# Designing a minibinder for a Rhizobiaceae PAS domain-containing protein

Target: MKTRTSTEIFRYWQSLCENGRIPSREHLDPGAIRDVLPDVFILEQTDADSGRTMSPRFRLAGTRLCALFVRELRGTGFDTLWSAADMQALNDVTRRVQRAGEPAVIQASGMTGGGERLATELVLLPLTSRSGRLDRIFGSLAPTSRPTWIGAHPLPFLSINHVDFLQRDTPVGDVAVRTTVSRTVTSAQRPTAFHQALSRVMHLSVFDGGKGH

Starting binder, 92 residues: SRSERLREAISKLSRVVDDPSSSSEDVYWAGKELLRFDRFAGLSVSDEELVERLRKLIEKVQERFGGDEDLFEVLFAIYRLLERVERAERQR

The two are predicted to dock like this:
């Protein structure tokens, strides 16, 4: 993990995993994560989605997170943050987090209308609701650097660069965390392989005498 | 004014939280008003008394309704407000 936000919320979430059990949403204390709360979100998958493939929705989203996109995210679909090319891969990631109870780390990038690029890191952590179902995701989104232009122009969307799945008991240390973050999905559920290639192709280039569109 | 509506919403929520007969649903409904102020761009609220009121409100909600899933959303909204008011105070 590259950001303090990711490390802090993962450590906090692990502290709630008593006997390896996935924590319930009701066990979260916003006071315990106050310093990173502006970068935090909660996603919700409703019971009406049983047997559906719909993306979860933002139940809440921190102010700094919303400012990156210059819009309120609460009530919107998580997939609306992502390029159309990445929606299937994103949905595969969130389904795996919810069905297998596996934490995920996403390296993603965005580009403003002015051509500014921003590297971001997301963490997606499984939670249960009061029903005991894995239908909540506790997450964060933070840039890996803070250039001075942040917030001047909105990010229209993100593109997936890399996805790692972690274990619930993964040690949070500089070496162990870095090693785990660099792991890729190796099964038929490699959601980022095609999209990583597309991200490289979608990279805006400056050509002599041309304006990018 | 928007500042007056915010203070009124906070006062209403405080009264509901202080009423021992109030349910968590009553608190949720009253706290939902604070979500309307999520867009604090242009909201100039610089008031040390307001900071203290928001901190106290957090304590009361946690003490009385800690662990309620729907009230996490209300607490989150109060923390978002507190962040903005504290930032405005630092800029004085």
């Amino acid at each position: 993990m590259k950001t303090r936000t990711s490390t802090e919320i993962f450590r906090y979430w692990q502290s709630l995993c008593e006997n390896g059990r996935i924590p319930s949403r009701e066990h979260l204390d916003p006071g315990a994560i106050r310093d990173v709360l502006p970068d935090v979100f909660i996603l919700e998958q409703t019971d009406a989605d049983s047997g559906r493939t719909m993306s979860p929705r933002f139940r809440l989203a921190g102010t700094r997170l919303c400012a990156l996109f210059v819009r309120e995210l609460r009530g919107t679909g998580f997939d609306t943050l992502w390029s159309a090319a990445d929606m299937q891969a994103l949905n595969d990631v969130t389904r795996r987090v919810q069905r297998a109870g596996e934490p995920a780390v996403i390296q993603a990038s965005g580009m403003t209308g002015g051509g500014e690029r921003l590297a971001t890191e997301l963490v997606l952590l499984p939670l249960t609701s009061r029903s005991g179902r894995l239908d909540r995701i506790f997450g964060s989104l933070a840039p890996t650097s803070r250039p001075t232009w942040i917030g001047a122009h909105p990010l229209p969307f993100l593109s997936i660069n890399h996805v790692d799945f972690l274990q619930r008991d993964t040690p949070v240390g500089d070496v162990a965390v870095r090693t785990t973050v660099s792991r890729t999905v190796t099964s038929a559920q490699r959601p980022t392989a095609f999209h990583q290639a597309l991200s490289r192709v979608m990279h805006l280039s400056v050509f002599d005498g041309g304006k990018g569109h | 004014s928007r500042s007056e509506r915010l203070r009124e919403a906070i006062s209403k929520l405080s009264r509901v939280v202080d009423d021992p007969s109030s349910s968590s649903e009553d608190v949720y409904w009253a706290g939902k008003e604070l979500l309307r102020f999520d867009r604090f761009a242009g909201l100039s609220v610089s008031d040390e008394e307001l900071v203290e009121r928001l901190r106290k409100l957090i304590e009361k909600v946690q003490e009385r309704f800690g662990g309620d899933e729907d009230l996490f959303e209300v607490l989150f909204a109060i923390y978002r407000l507190l962040e903005r008011v504290e930032r405005a105070e630092r800029q004085r």

The target site combines a nonpolar patch (Leu28, Pro30, Leu37, Ile42, Leu60) with charged residues, including Arg25, Asp29, Arg34, Arg59, Glu72, Arg74 and Arg136. The binder initially meets it mainly through helix 4 and the preceding loop.

All structures and binding changes here are computed predictions, not observations. Each round mutates the template, the best design so far, and is compared with it.

## Round 1: Q62E/E69K/R80W

How does Q62E/E69K/R80W alter the interaction between binder and target?

Prediction: It is diminished, and no reliable pose emerges. The mutations remove the binder's salt bridges from Glu69 to target Arg136 and from Arg80 to target Glu72. They also put an acid where binder Gln62 hydrogen-bonds to target Asp29, so charge mismatch is plausible.

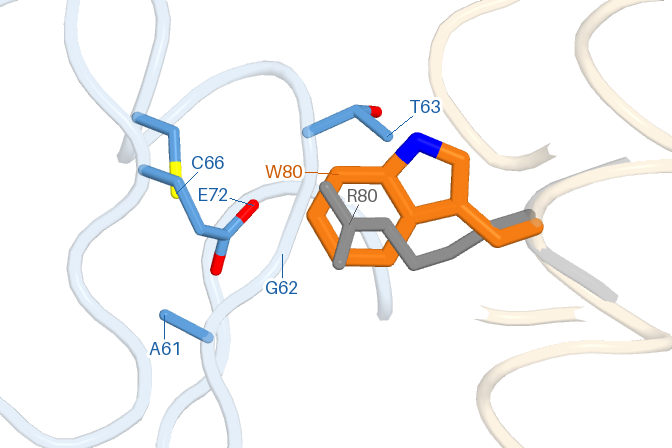
R80W overlaid on the earlier pose near target Thr63 and Glu72, with old side chains gray, new ones orange and target residues blue. Throughout, dashed lines are the polar contacts of just the one model drawn; the discussion ignores those that don't recur across predictions.

## Round 2: D26E/I78L/E89L

Does D26E/I78L/E89L weaken the interaction?

Prediction: No, it is essentially unaffected. These positions in binder helices 2 and 4 make no lasting target contact before or after. The template stays.

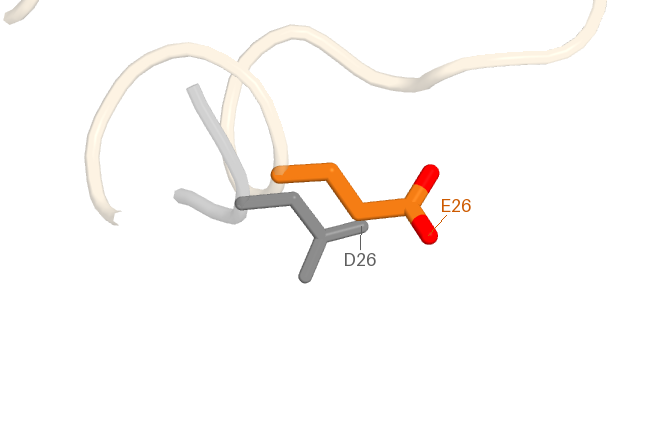
D26E, with no target residue near enough to draw.

## Round 3: E69F/E73V

Should I worry that E69F/E73V might wreck binding?

Prediction: Yes, binding worsens, with no dependable pose. In the template, binder Glu69 pairs with target Arg136, and Glu73 with target Arg59 and Arg74. Nonpolar replacements cannot form these salt bridges.

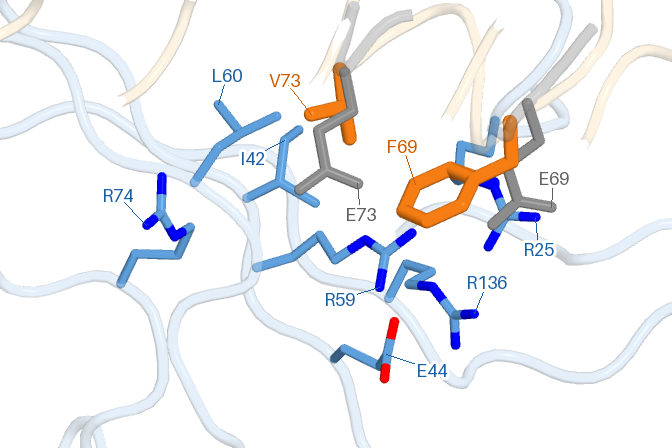
E69F/E73V near target Arg25, Arg59, Arg74 and Arg136.

## Round 4: L35K/Y79F/E83K

What does L35K/Y79F/E83K do to the interaction?

Prediction: It is diminished, and the pose is uncertain. Lysines replace binder Leu35, which rests against target Arg74, and Glu83, which hydrogen-bonds to target Thr63. Binder Tyr79, lying over target Pro30 and Arg34, loses its hydroxyl. Added positive charge may suit this arginine-rich surface poorly.

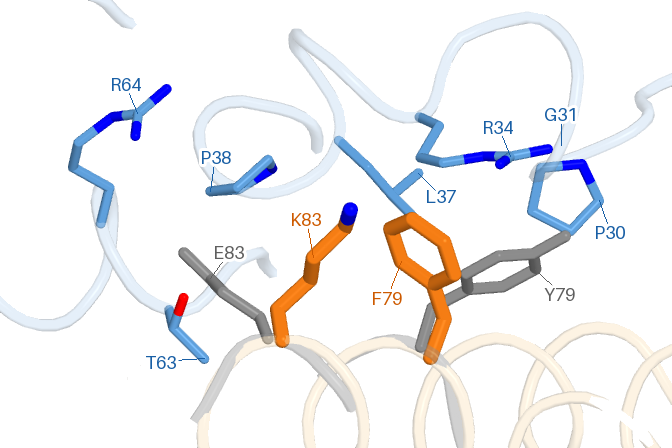
Y79F/E83K overlaid on the earlier pose near target Pro30, Arg34 and Thr63.

## Round 5: Q62R/E73D/R84S

Does Q62R/E73D/R84S weaken binding?

Prediction: No, it tightens. In binder helix 3, Arg62 turns a hydrogen bond with target Asp29 into a salt bridge. The shorter Asp73 keeps target Arg59, trades Arg74 for Arg25 and packs against Leu60. Ser84 gives up a glancing contact with target Thr63. Charge pairing may explain the gain, and all three mutations enter the template.

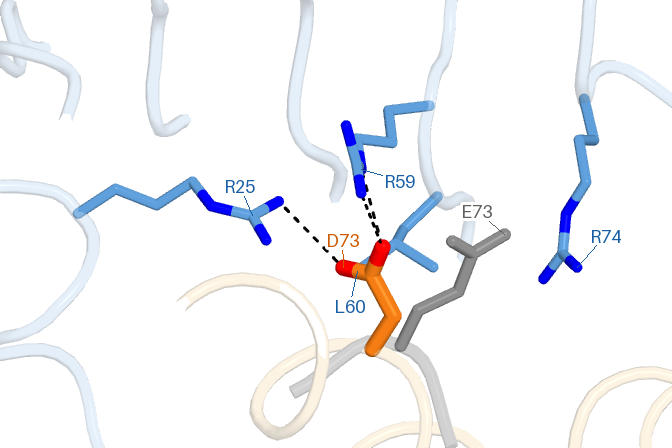
E73D among target Arg25, Arg59, Leu60 and Arg74.

## Round 6: R36L/R80Q

Might R36L/R80Q wreck binding?

Prediction: No, it should enhance it. Binder position 36, previously without steady contact, now packs against target Thr63 and Met202. Gln80 leaves the arginine's contacts with target Ala61 and Thr63 for Leu37 and Pro38. The pose shifts, bringing helix 2's Glu25 and Tyr28 against target Arg74. Added packing and less positive charge may both help. Both mutations are kept.

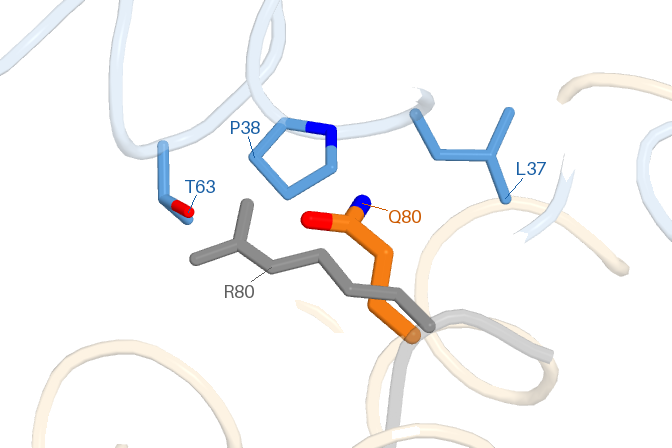
R80Q near target Leu37, Pro38 and Thr63, with the old binder overlaid on the new pose.

## Round 7: D68E/F72S

How does D68E/F72S alter the interaction?

Prediction: It is diminished. Binder Phe72, in helix 4, covers target Leu28, Pro30, Ile42 and Leu60, whereas serine only grazes the patch, and the pose moves. Binder loop position 68 loses just a faint contact with target Arg130, so the missing ring is the likelier cause.

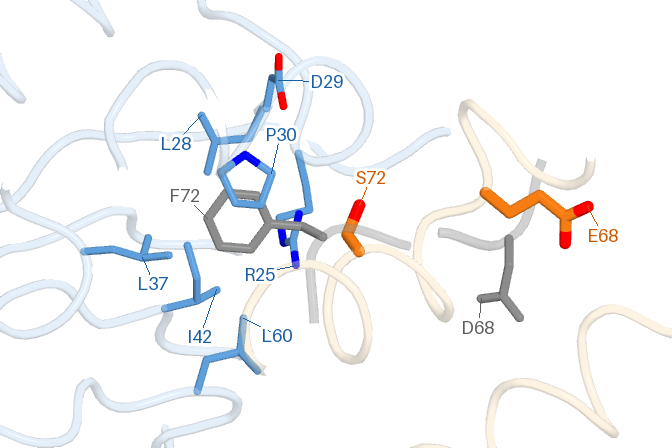
D68E/F72S, with target Leu28, Pro30, Ile42 and Leu60.

## Round 8: D68E/F72V/Q80R

Does D68E/F72V/Q80R weaken the interaction?

Prediction: Yes, greatly, and no reliable pose remains. Valine is nonpolar but probably too small to replace binder Phe72. Arginine also returns where binder Gln80 meets target Leu37 and Pro38, so the blame cannot be apportioned.

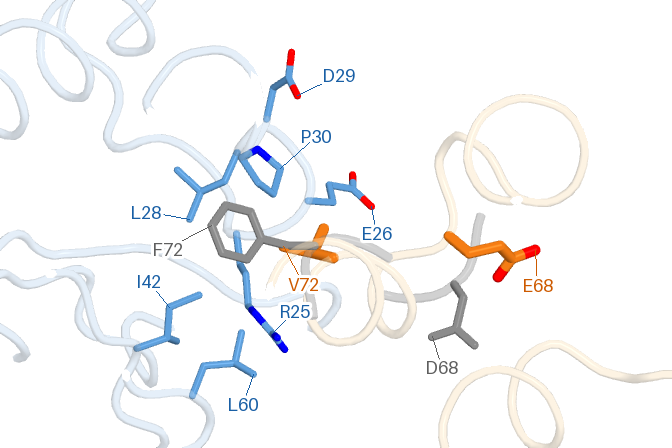
D68E/F72V, with target Leu28, Pro30, Ile42 and Leu60.

## Round 9: Y28F/K32D/D38V

Should I worry about Y28F/K32D/D38V?

Prediction: No, it should greatly enhance binding. All three sit in binder helix 2. Phe28 keeps the tyrosine's contacts with target Leu60 and Arg74 and adds Arg59. Asp32 gives up the lysine's bonds to target Ala61 and Glu72 and pairs with Arg74, despite the like-charged Glu72 nearby. Val38 gains packing on target Thr63.

The pose shifts, pairing binder Glu25 with target Arg59 and binder Glu69 with target Arg25. No single mutation can claim the credit, and all three join the template.

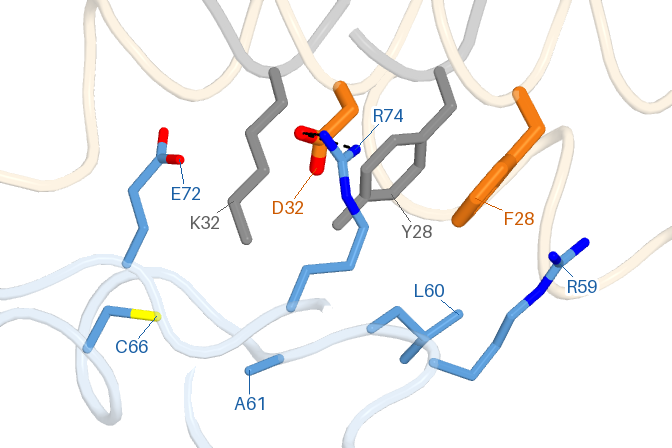
Y28F/K32D near target Arg59, Leu60, Glu72 and Arg74.

## Round 10: E25Y/D70E/E83L

What does E25Y/D70E/E83L do to binding?

Prediction: It is sharply diminished. Binder Tyr25 loses the salt bridge to target Arg59. Binder Leu83 packs against target Arg34 and Pro38 but cannot pair with the arginine as glutamate does. Binder Glu70 keeps target Arg25 while swapping Arg136 for Arg59. The new packing apparently cannot offset the disrupted charge pairs.

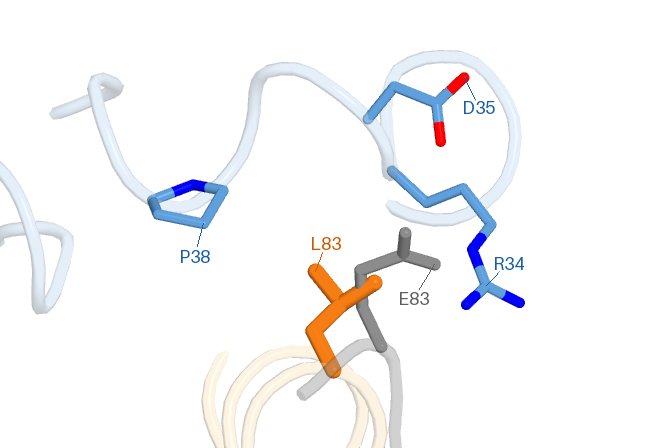
E83L beside target Arg34, Asp35 and Pro38.

## Round 11: F28H/D32Q/E69Y

Does F28H/D32Q/E69Y weaken the interaction?

Prediction: Yes, it weakens it. Binder His28 and Gln32 only brush the target, giving up packing on its Leu60 and the salt bridge to its Arg74. Binder Tyr69 still touches target Glu26 and Arg130 but loses the salt bridge to Arg25 and the hydrogen bond to Arg130's backbone.

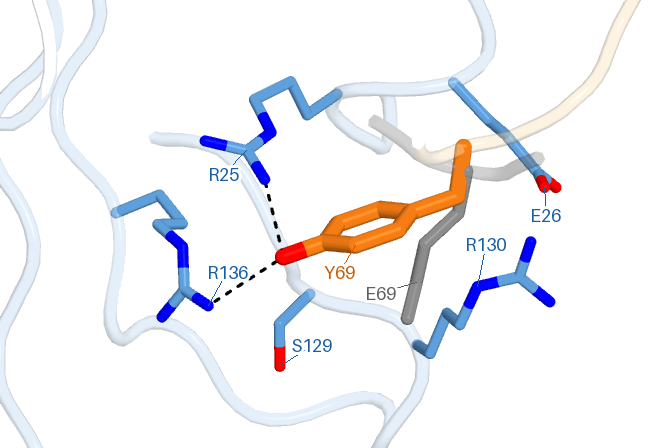
E69Y near target Arg25, Glu26 and Arg130.

## Round 12: D70S/F72P/L75Y

Might D70S/F72P/L75Y wreck binding?

Prediction: Yes, binding worsens severely, leaving no trustworthy pose. Serine removes binder Asp70's salt bridges to target Arg25 and Arg136. Proline removes the Phe72 ring and may distort helix 4, while tyrosine may crowd binder Leu75's place against target Pro30.

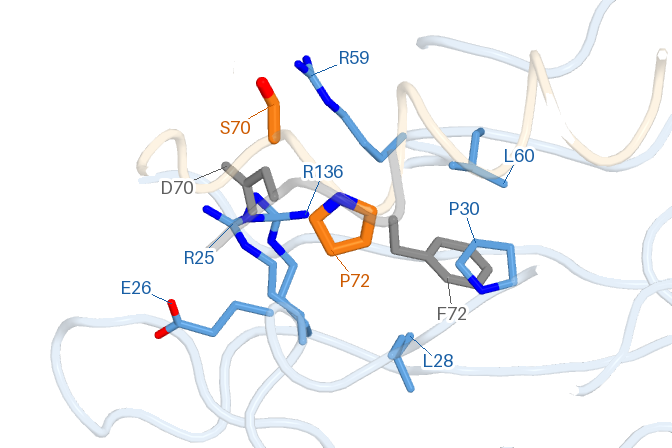
D70S/F72P near target Arg25, Pro30, Leu60 and Arg136.

## Round 13: F40R/D70L/E83Q

How does F40R/D70L/E83Q alter the interaction?

Prediction: It is diminished. Binder Leu70 loses both salt bridges, and Gln83 exchanges its salt bridge with target Arg34 for a hydrogen bond to that residue's backbone. Binder position 40 loses only a marginal contact with target Glu72, so the missing acids probably matter more.

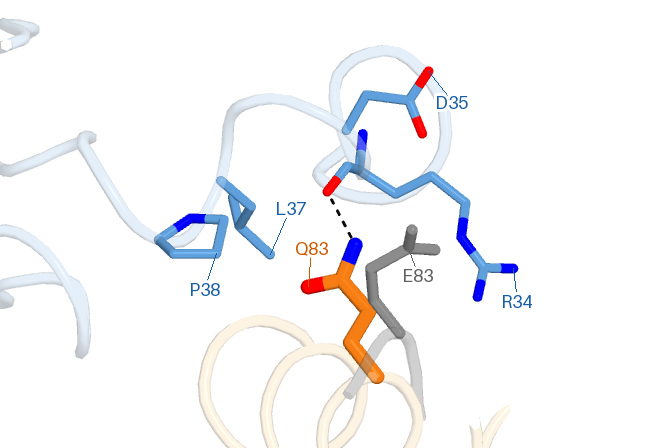
E83Q beside target Arg34, Leu37 and Pro38.

## Round 14: D68L/D70A/F72A

Does D68L/D70A/F72A weaken binding?

Prediction: Yes, substantially. Binder Ala70 makes no steady contact, Ala72 scarcely reaches the nonpolar patch, and position 68 stays peripheral. Losing salt bridges and buried surface together probably explains the drop.

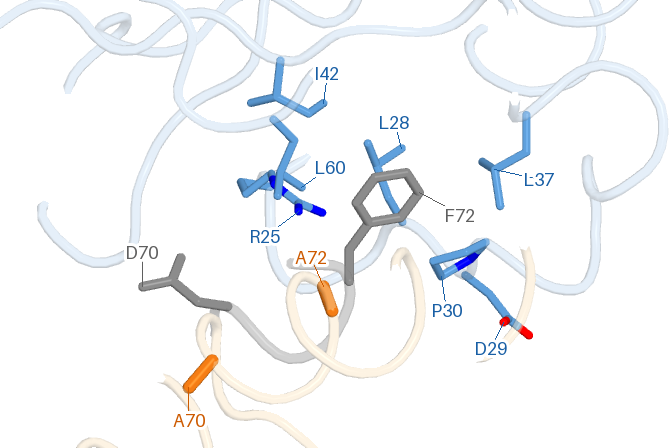
D70A/F72A near target Arg25, Leu28, Pro30 and Leu60.

## Round 15: F28Q/F72V

Should I worry about F28Q/F72V?

Prediction: Yes, binding worsens greatly. Binder Gln28 and Val72 both lose contact with target Leu60. Valine still packs against target Leu28 and Pro30 but misses Ile33, Leu37 and Ile42. The pose shifts, and its new salt bridges apparently cannot replace the two rings.

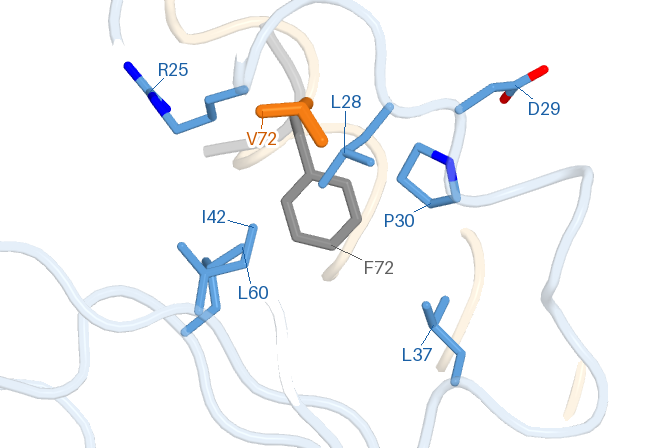
F72V near target Leu28, Pro30, Ile42 and Leu60.

## Round 16: W29D/F40W/F76M

What does W29D/F40W/F76M do to the interaction?

Prediction: It is diminished. Binder Asp29 replaces tryptophan's packing on target Arg74 with a salt bridge, and Trp40 reaches target Val70 and Arg71. Binder Met76 trades target Ala61 and Gly62 for Pro30 and Ile42. The pose shifts and binder Phe72 loses target Asp29 and Ile33, but these mixed changes do not clearly explain the result.

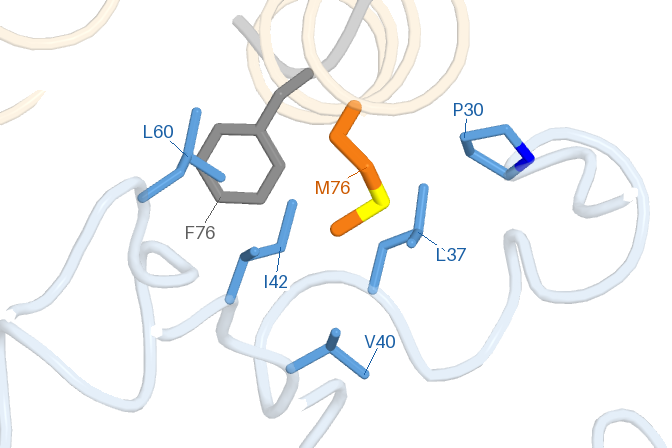
F76M near target Pro30, Leu37, Val40, Ile42 and Leu60, with the old binder overlaid on the new pose.

## What this target wants

The best design comes from round 9 and carries Y28F/K32D/R36L/D38V/Q62R/E73D/R80Q/R84S. It is predicted to bind far better than the start, with a confidently modelled interface.

Final binder: SRSERLREAISKLSRVVDDPSSSSEDVFWAGDELLLFVRFAGLSVSDEELVERLRKLIEKVRERFGGDEDLFDVLFAIYQLLESVERAERQR

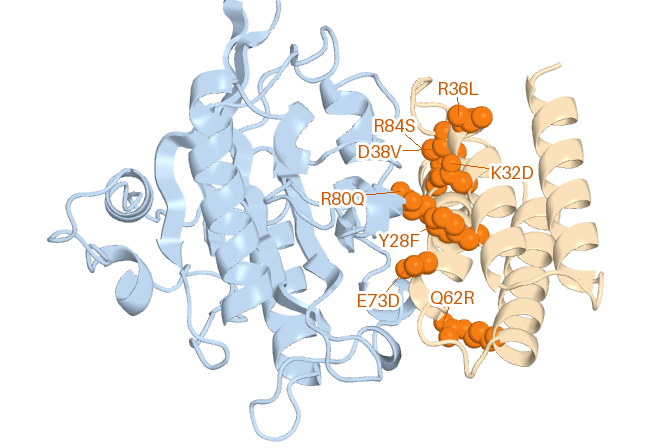
The final complex, with the target pale blue, the binder pale orange and side chains that differ from the start as orange spheres.

The predictions favor large aromatic side chains on the nonpolar patch. Binder Phe72 is central, and every variant that shrinks it fares worse. Binder Phe28 and Phe76 join it at target Leu60, while Leu75 and Tyr79 cover target Pro30.

Around this core, they favor acids facing the target's arginines: binder Glu25 at Arg59, Asp32 at Arg74, Glu69 at Arg25, Asp70 at Arg25 and Arg136, Asp73 at Arg59 and Arg136, and Glu83 at Arg34. Positive charge suits binder position 62, opposite target Asp29, while neutral Val38 and Gln80 suit the area around target Thr63.

The predictions argue against small residues at binder position 72, polar replacements for Phe28 and removing the acids at 69, 70 or 83. Because every round combines mutations, each single-position preference remains an inference.